# Shaping a nanobody against a CheY-like protein

The target is a CheY-like chemotaxis protein from Leeuwenhoekiella aestuarii. The site combines a partly hydrophobic helix face with neighboring strands and loops.

Target sequence: MEIEILIVDDDPIFHLMISNLLKNLGVSKIKSILDPKEGLNYLLTHKDVPDILFLDINMPKLSGWQLLDSLNNSKVDLLSMKIYIVTSSIDKYDKDKSKEYNIVNFLNKPLKPNTLRKIVVEF

Starting nanobody: QVQLQESGGGLVQAGGSLRLSCAASGQTFRLDFMGWFRQAPGKEREFVALIILPDGSTYYADSVQGRFTISRDNAETTVYLQMNSLKPEDTAVYYCAALRLDPDGTWDVEDYWGQGTQVTVSS

Predicted structure:
Amino acid sequence: MEIEILIVDDDPIFHLMISNLLKNLGVSKIKSILDPKEGLNYLLTHKDVPDILFLDINMPKLSGWQLLDSLNNSKVDLLSMKIYIVTSSIDKYDKDKSKEYNIVNFLNKPLKPNTLRKIVVEF
Amino acid sequence: QVQLQESGGGLVQAGGSLRLSCAASGQTFRLDFMGWFRQAPGKEREFVALIILPDGSTYYADSVQGRFTISRDNAETTVYLQMNSLKPEDTAVYYCAALRLDPDGTWDVEDYWGQGTQVTVSS
């Protein structure tokens, strides 16, 4: 697969699980970043954005929304990147905040293989 | 080429204990995470325990918290899963897993999985 997927989540368990699922679907270009500040710096300093971003909201040093706010104030082309928010639950603040960004969908943890298959196949 | 080999599985009575081992070999660089997943017949693979190799931080599934302990050797090439107070519901094939985050930006996260070891808990 030529799809480039970036995963930003402070949960190492999520990275192990999603990497295995994505590789079983034939995705070979996966980048995993646990520290949201490193994820932000990566997106700010690289010329090309990934095709897909899986982004956790609730990270202790920098929330997923704060990361998106920082990108939105930059020259990064957020519209060329398909953004999926990954969370254990979603509240009204999250729904309101998502309207500010072109979020493709909210995904519940734990991710199911069929959910990922639809994302990869439909890309 | 990194290879993971599990050992220590077997048959045990409910309430008993087992200790699993997972030895990593063939690596030319340090792995970032090592841990255990399990799969019962007809079910999806589920997380059991994980250790962050550089700092020793541990994570457990709720279903095993307080009963299972993950640890590592000083060389960080072998991890152990001490399983106490075993229940029939713990019956599964236990897989060792490891992850190397790709720090060079090649989009090539490296996940590794063992062949599995059977644990059977009789009632």

Numbering runs sequentially along each chain, without an antibody scheme, and every substitution is in the nanobody. All structures and outcomes here come from computation, not experiment. Each mutant is compared with its parent, the best design so far.

## CDR3 and the target helix

Q: What does Ala97 to Pro do at the base of CDR3?

A: It is predicted to weaken binding. Ala97 only grazes target Leu16, and the mutant cannot be placed reliably. Proline may distort the backbone supporting the loop.

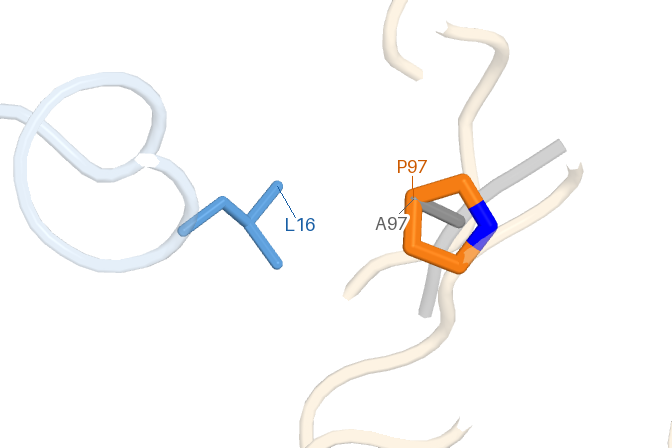
Ala97 to Pro near target Leu16, with the old side chain gray, the new one orange and the target blue. Only one of the repeated predictions is pictured each time, with dashes for its possible hydrogen bonds; the text follows the consensus of the predictions, so the two can differ.

Q: What about Asp111 to Lys, across CDR3?

A: This is expected to hurt. Asp111 forms a salt bridge with target Lys23, so reversing its charge plausibly brings repulsion. No dependable complex emerges.

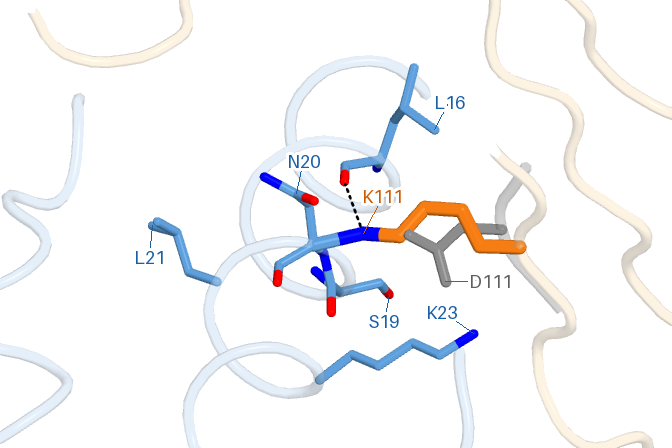
Asp111 to Lys beside target Ser19, Asn20 and Lys23.

Q: How do Phe33 to Tyr, Tyr59 to His and Leu99 to Val, one in each CDR, fare?

A: They score below the parent, with no trustworthy placement. In the parent, Phe33 rests against target Pro12 and Leu34, Leu99 meets target Leu16, and Tyr59 has no steady partner. A hydroxyl at 33 or a shorter side chain at 99 might spoil hydrophobic packing.

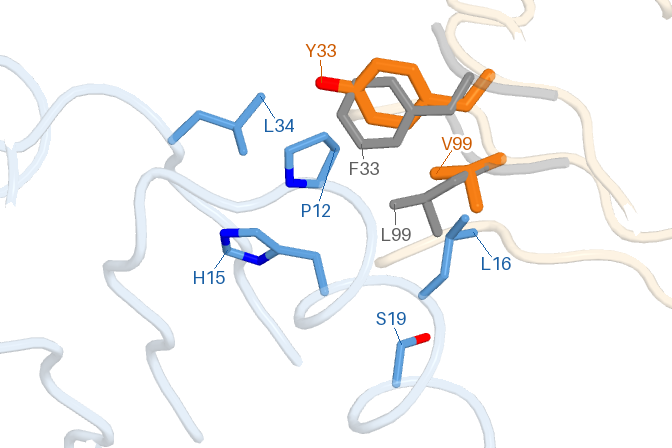
Phe33 to Tyr and Leu99 to Val around target Pro12, Leu16 and Leu34.

## CDR3 along the target strand

Q: What follows from Ala97 to Leu with Val109 to Leu?

A: The result is a predicted loss, with the binding geometry unresolved. Val109 lies against target Ile30 and pairs with its backbone, while Ala97 sits near target Leu16. Either leucine could be too bulky.

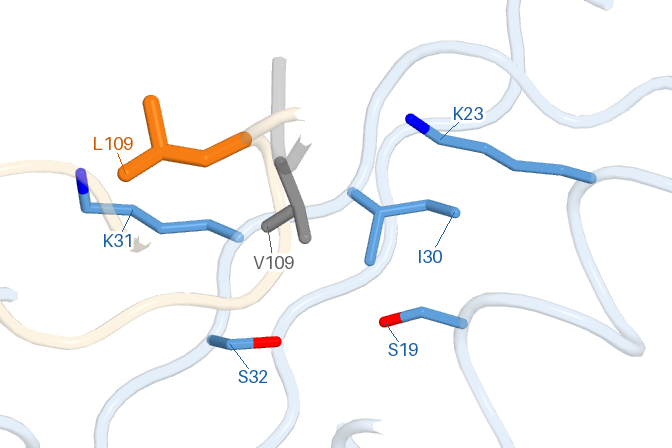
Val109 to Leu, overlaid on the parent's pose near target Lys23, Ile30 and Ser32.

Q: How does Trp107 to Arg fare?

A: It is predicted to strengthen binding and becomes the parent. Trp107 covers a broad target patch including Leu6, Ile30, Tyr42 and Pro50, whereas Arg107 makes just a backbone hydrogen bond with target Lys31. The nanobody's Asp108 gains a salt bridge to that lysine, but other contacts disappear, so the gain has no clear explanation.

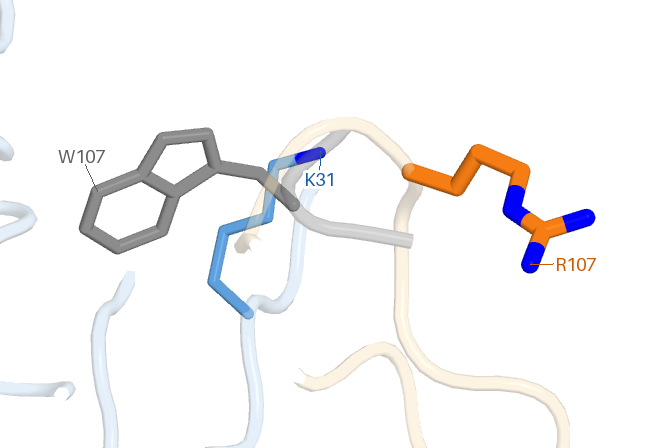
Trp107 to Arg near target Lys31, with the old binder overlaid on the new pose.

Q: What happens with Phe33 to His, Val109 to Thr and Asp111 to Leu?

A: Together they are predicted to diminish binding, and no reliable complex results. Leucine cannot keep the salt bridge to target Lys23, and histidine may suit target Pro12 and Leu34 poorly. Threonine's own effect beside target Ile30 and Ser32 cannot be separated out.

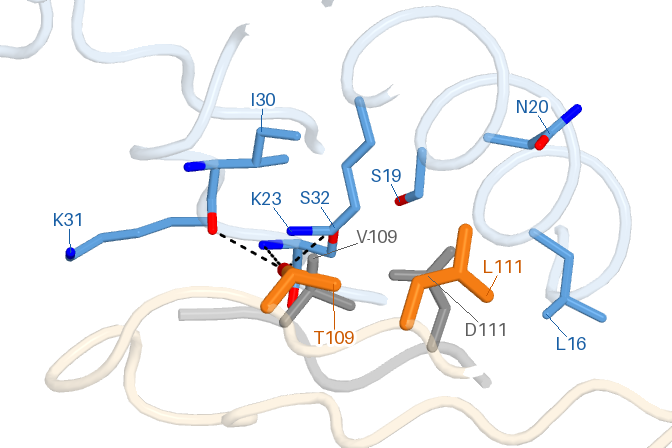
Val109 to Thr and Asp111 to Leu near target Lys23, Ile30 and Ser32.

Q: And Arg107 to Phe, Asp108 to Asn and Val109 to Thr?

A: This is a large predicted gain, and all three carry forward. Phe107 occupies the target patch that tryptophan once covered. Asn108 gives up the salt bridge to target Lys31 but, like Phe107, joins the backbone pairing with target Ile30. Thr109 keeps valine's branched shape while adding hydrogen bonds to target Ile30 and Ser32. Aromatic packing and closer strand pairing probably cooperate, though no substitution is isolated.

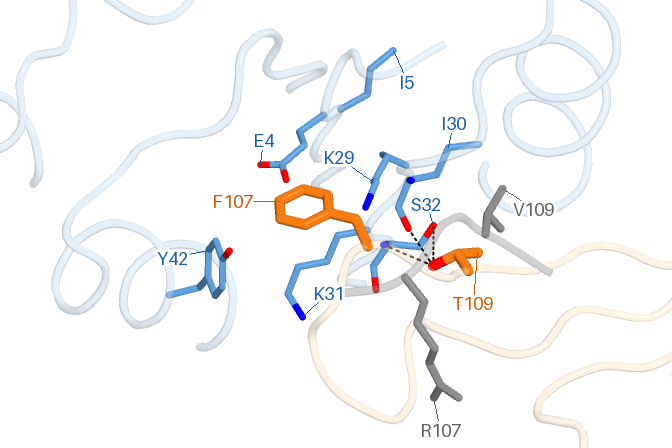
Arg107 to Phe and Val109 to Thr near target Ile30, Ser32 and Tyr42, with the old binder overlaid on the new pose.

Q: What do Asp102 to Gly, Asp104 to Pro and Gly105 to Asp do at the CDR3 tip?

A: They are expected to help and are kept. Position 102 loses its salt bridge to target Lys31, but the nanobody's Pro103 and Pro104 now hydrogen-bond to that lysine through their backbones. Asp105 gains a hydrogen bond to target His46. Flexible glycine and rigid proline may together favor a better-fitting turn.

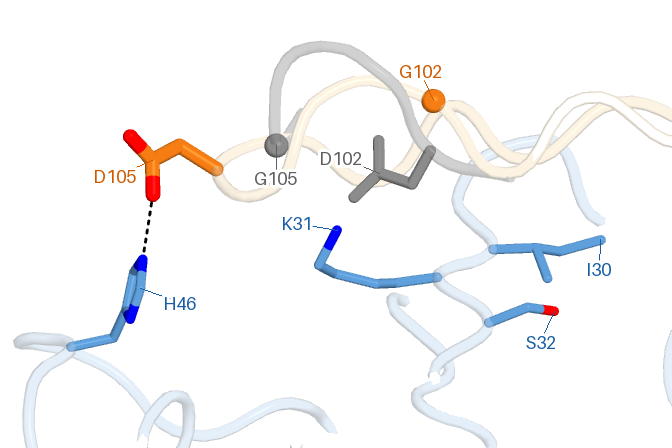
Asp102 to Gly and Gly105 to Asp near target Lys31 and His46.

## CDR2 and the interface rim

Q: Where do Ile52 to Tyr and Glu110 to Arg lead?

A: The mutant scores above the parent and replaces it. In CDR2, position 52 loses contact with target Pro12. In CDR3, Glu110 merely skims target Ser19, whereas Arg110 hydrogen-bonds to the backbone of target Ser28. Arginine's long reach may contribute, but neither change is tested alone.

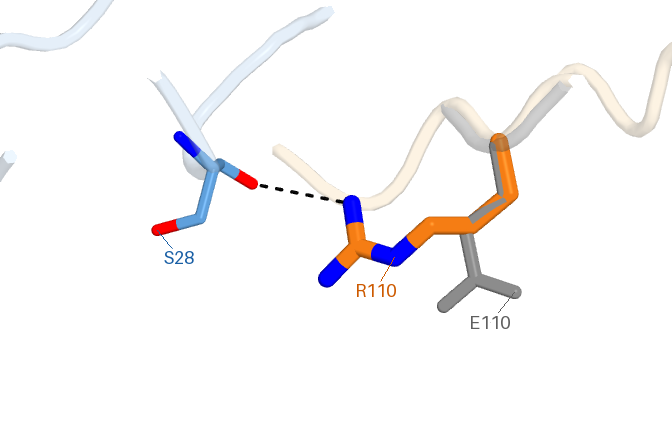
Glu110 to Arg beside target Ser28.

Q: How about Leu50 to Gly with Tyr59 to Pro?

A: Binding is predicted to weaken. Both parent residues cover target Pro12 and Ile13. Gly50 holds neither and Pro59 retains only Ile13, suggesting a loss of hydrophobic cover that new contacts nearby cannot repay.

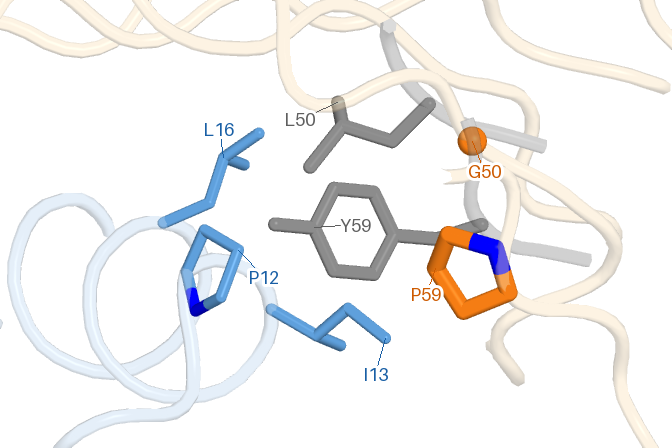
Leu50 to Gly and Tyr59 to Pro near target Pro12, Ile13 and Leu16.

## Across the helix and strand

Q: What comes of Phe33 to Ile, Pro104 to Phe and Asp111 to Glu?

A: The combination is expected to hurt. Phe104 adds packing against target Glu38, Tyr42 and His46, but Ile33 loses target Leu34. Glu111 keeps the salt bridge to target Lys23 while dropping hydrogen bonds to that residue and target Ser19, so charge alone may not suffice.

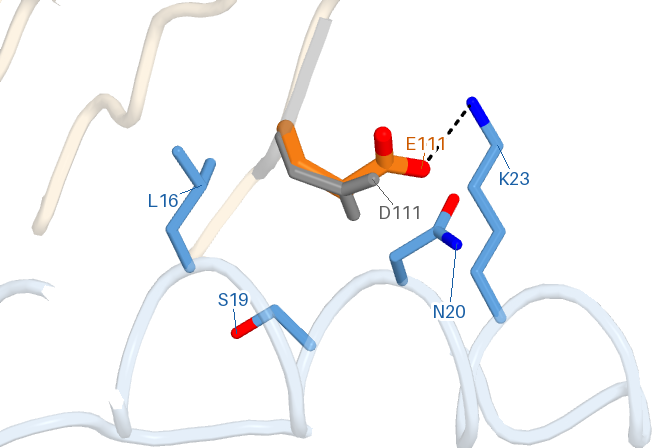
Asp111 to Glu beside target Ser19, Asn20 and Lys23.

Q: What is the effect of Phe107 to Trp with Asp111 to Tyr?

A: This mutant scores far below the parent. Trp107 gains a hydrogen bond to target Tyr42 but loses contact with target Leu6 and backbone pairing with target Ile30. Tyr111 shifts toward target His15 and Ser32, forfeiting the salt bridge. Either larger side chain could be responsible.

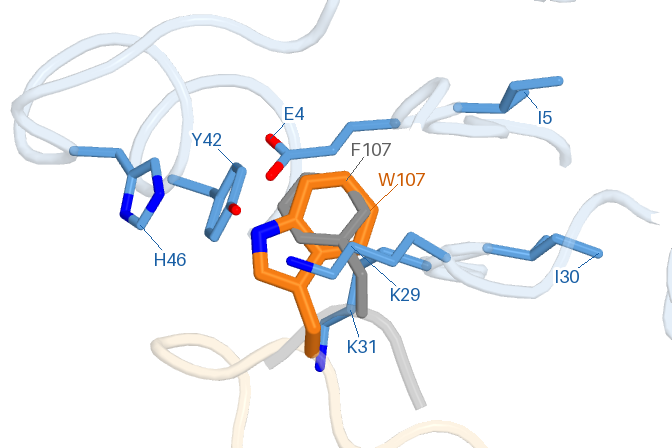
Phe107 to Trp among target Glu4, Ile30, Lys31 and Tyr42.

Q: What does Asp105 to Asn do alone?

A: Predicted binding is essentially unchanged, and the parent stays. The hydrogen bond to target His46 disappears, leaving a glancing contact with target Lys31. That bond therefore seems to contribute little.

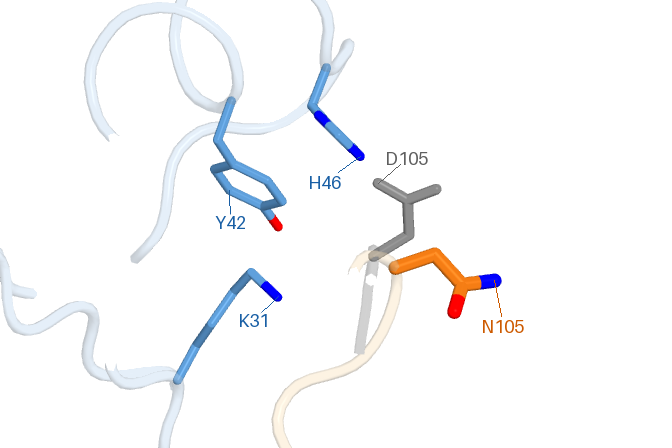
Asp105 to Asn near target Lys31, Tyr42 and His46.

Q: And Thr109 to Gly?

A: It brings a large predicted loss. Threonine's packing and hydrogen bonds with target Ile30 and Ser32 vanish, including the backbone pairing. Glycine could in principle make that pairing, so a branched side chain probably helps hold the strand in place.

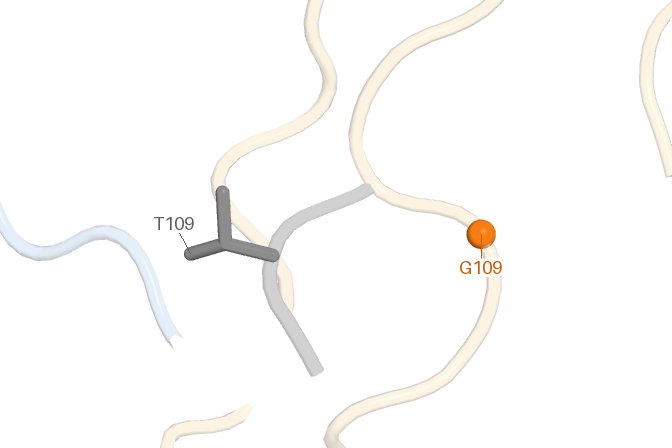
Thr109 to Gly, with the old binder overlaid on the new pose.

Q: How do Tyr59 to Trp and Arg110 to Tyr compare with the parent?

A: They are predicted to diminish binding. Trp59 keeps target Pro12 but loses Ile13, and Tyr110 lacks arginine's hydrogen bond to target Ser28. Either ring may fit its position poorly.

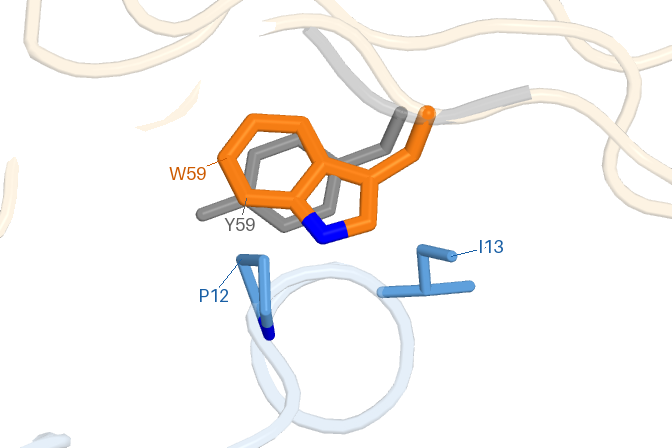
Tyr59 to Trp beside target Pro12 and Ile13.

## The whole interface

The best design is the parent established by Ile52 to Tyr and Glu110 to Arg. It also carries Gly102, Pro104, Asp105, Phe107, Asn108 and Thr109, and it scores far above the start, with a confidently modelled interface.

Final nanobody: QVQLQESGGGLVQAGGSLRLSCAASGQTFRLDFMGWFRQAPGKEREFVALIYLPDGSTYYADSVQGRFTISRDNAETTVYLQMNSLKPEDTAVYYCAALRLGPPDTFNTRDYWGQGTQVTVSS

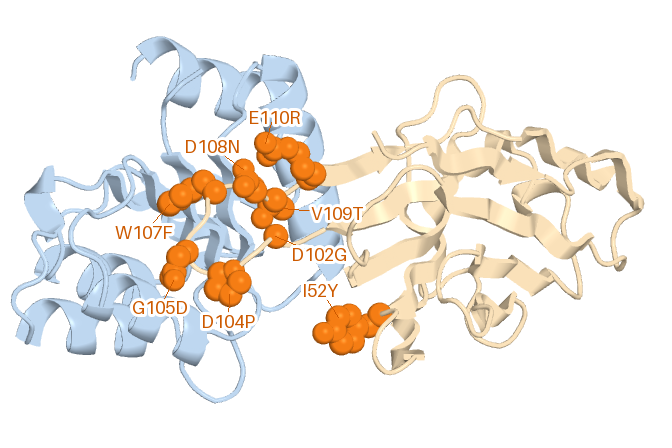
The final complex, with the target pale blue, the binder pale orange and side chains that differ from the start as orange spheres.

The predictions favor a CDR3 whose positions 107 to 109 pair with the backbone of target Ile30. The best combination puts phenylalanine at 107, against the target patch around Leu6, Tyr42 and Pro50, followed by asparagine and a compact, hydrogen-bonding threonine. Broad contact alone is not enough, since tryptophan at 107 scores below arginine.

Along the helix, they favor short, acidic Asp111 facing target Ser19 and Lys23. They also favor keeping hydrophobic or aromatic cover over target Pro12, Ile13 and Leu16, supplied by the nanobody's Phe33, Leu50, Tyr59 and Leu99 alongside the untested framework residues Phe37 and Phe47.

The clearest things to avoid are proline at 97, lysine at 111 and glycine at 109. Trimming the hydrophobic cover also looks unfavorable, though that evidence comes only from combined substitutions.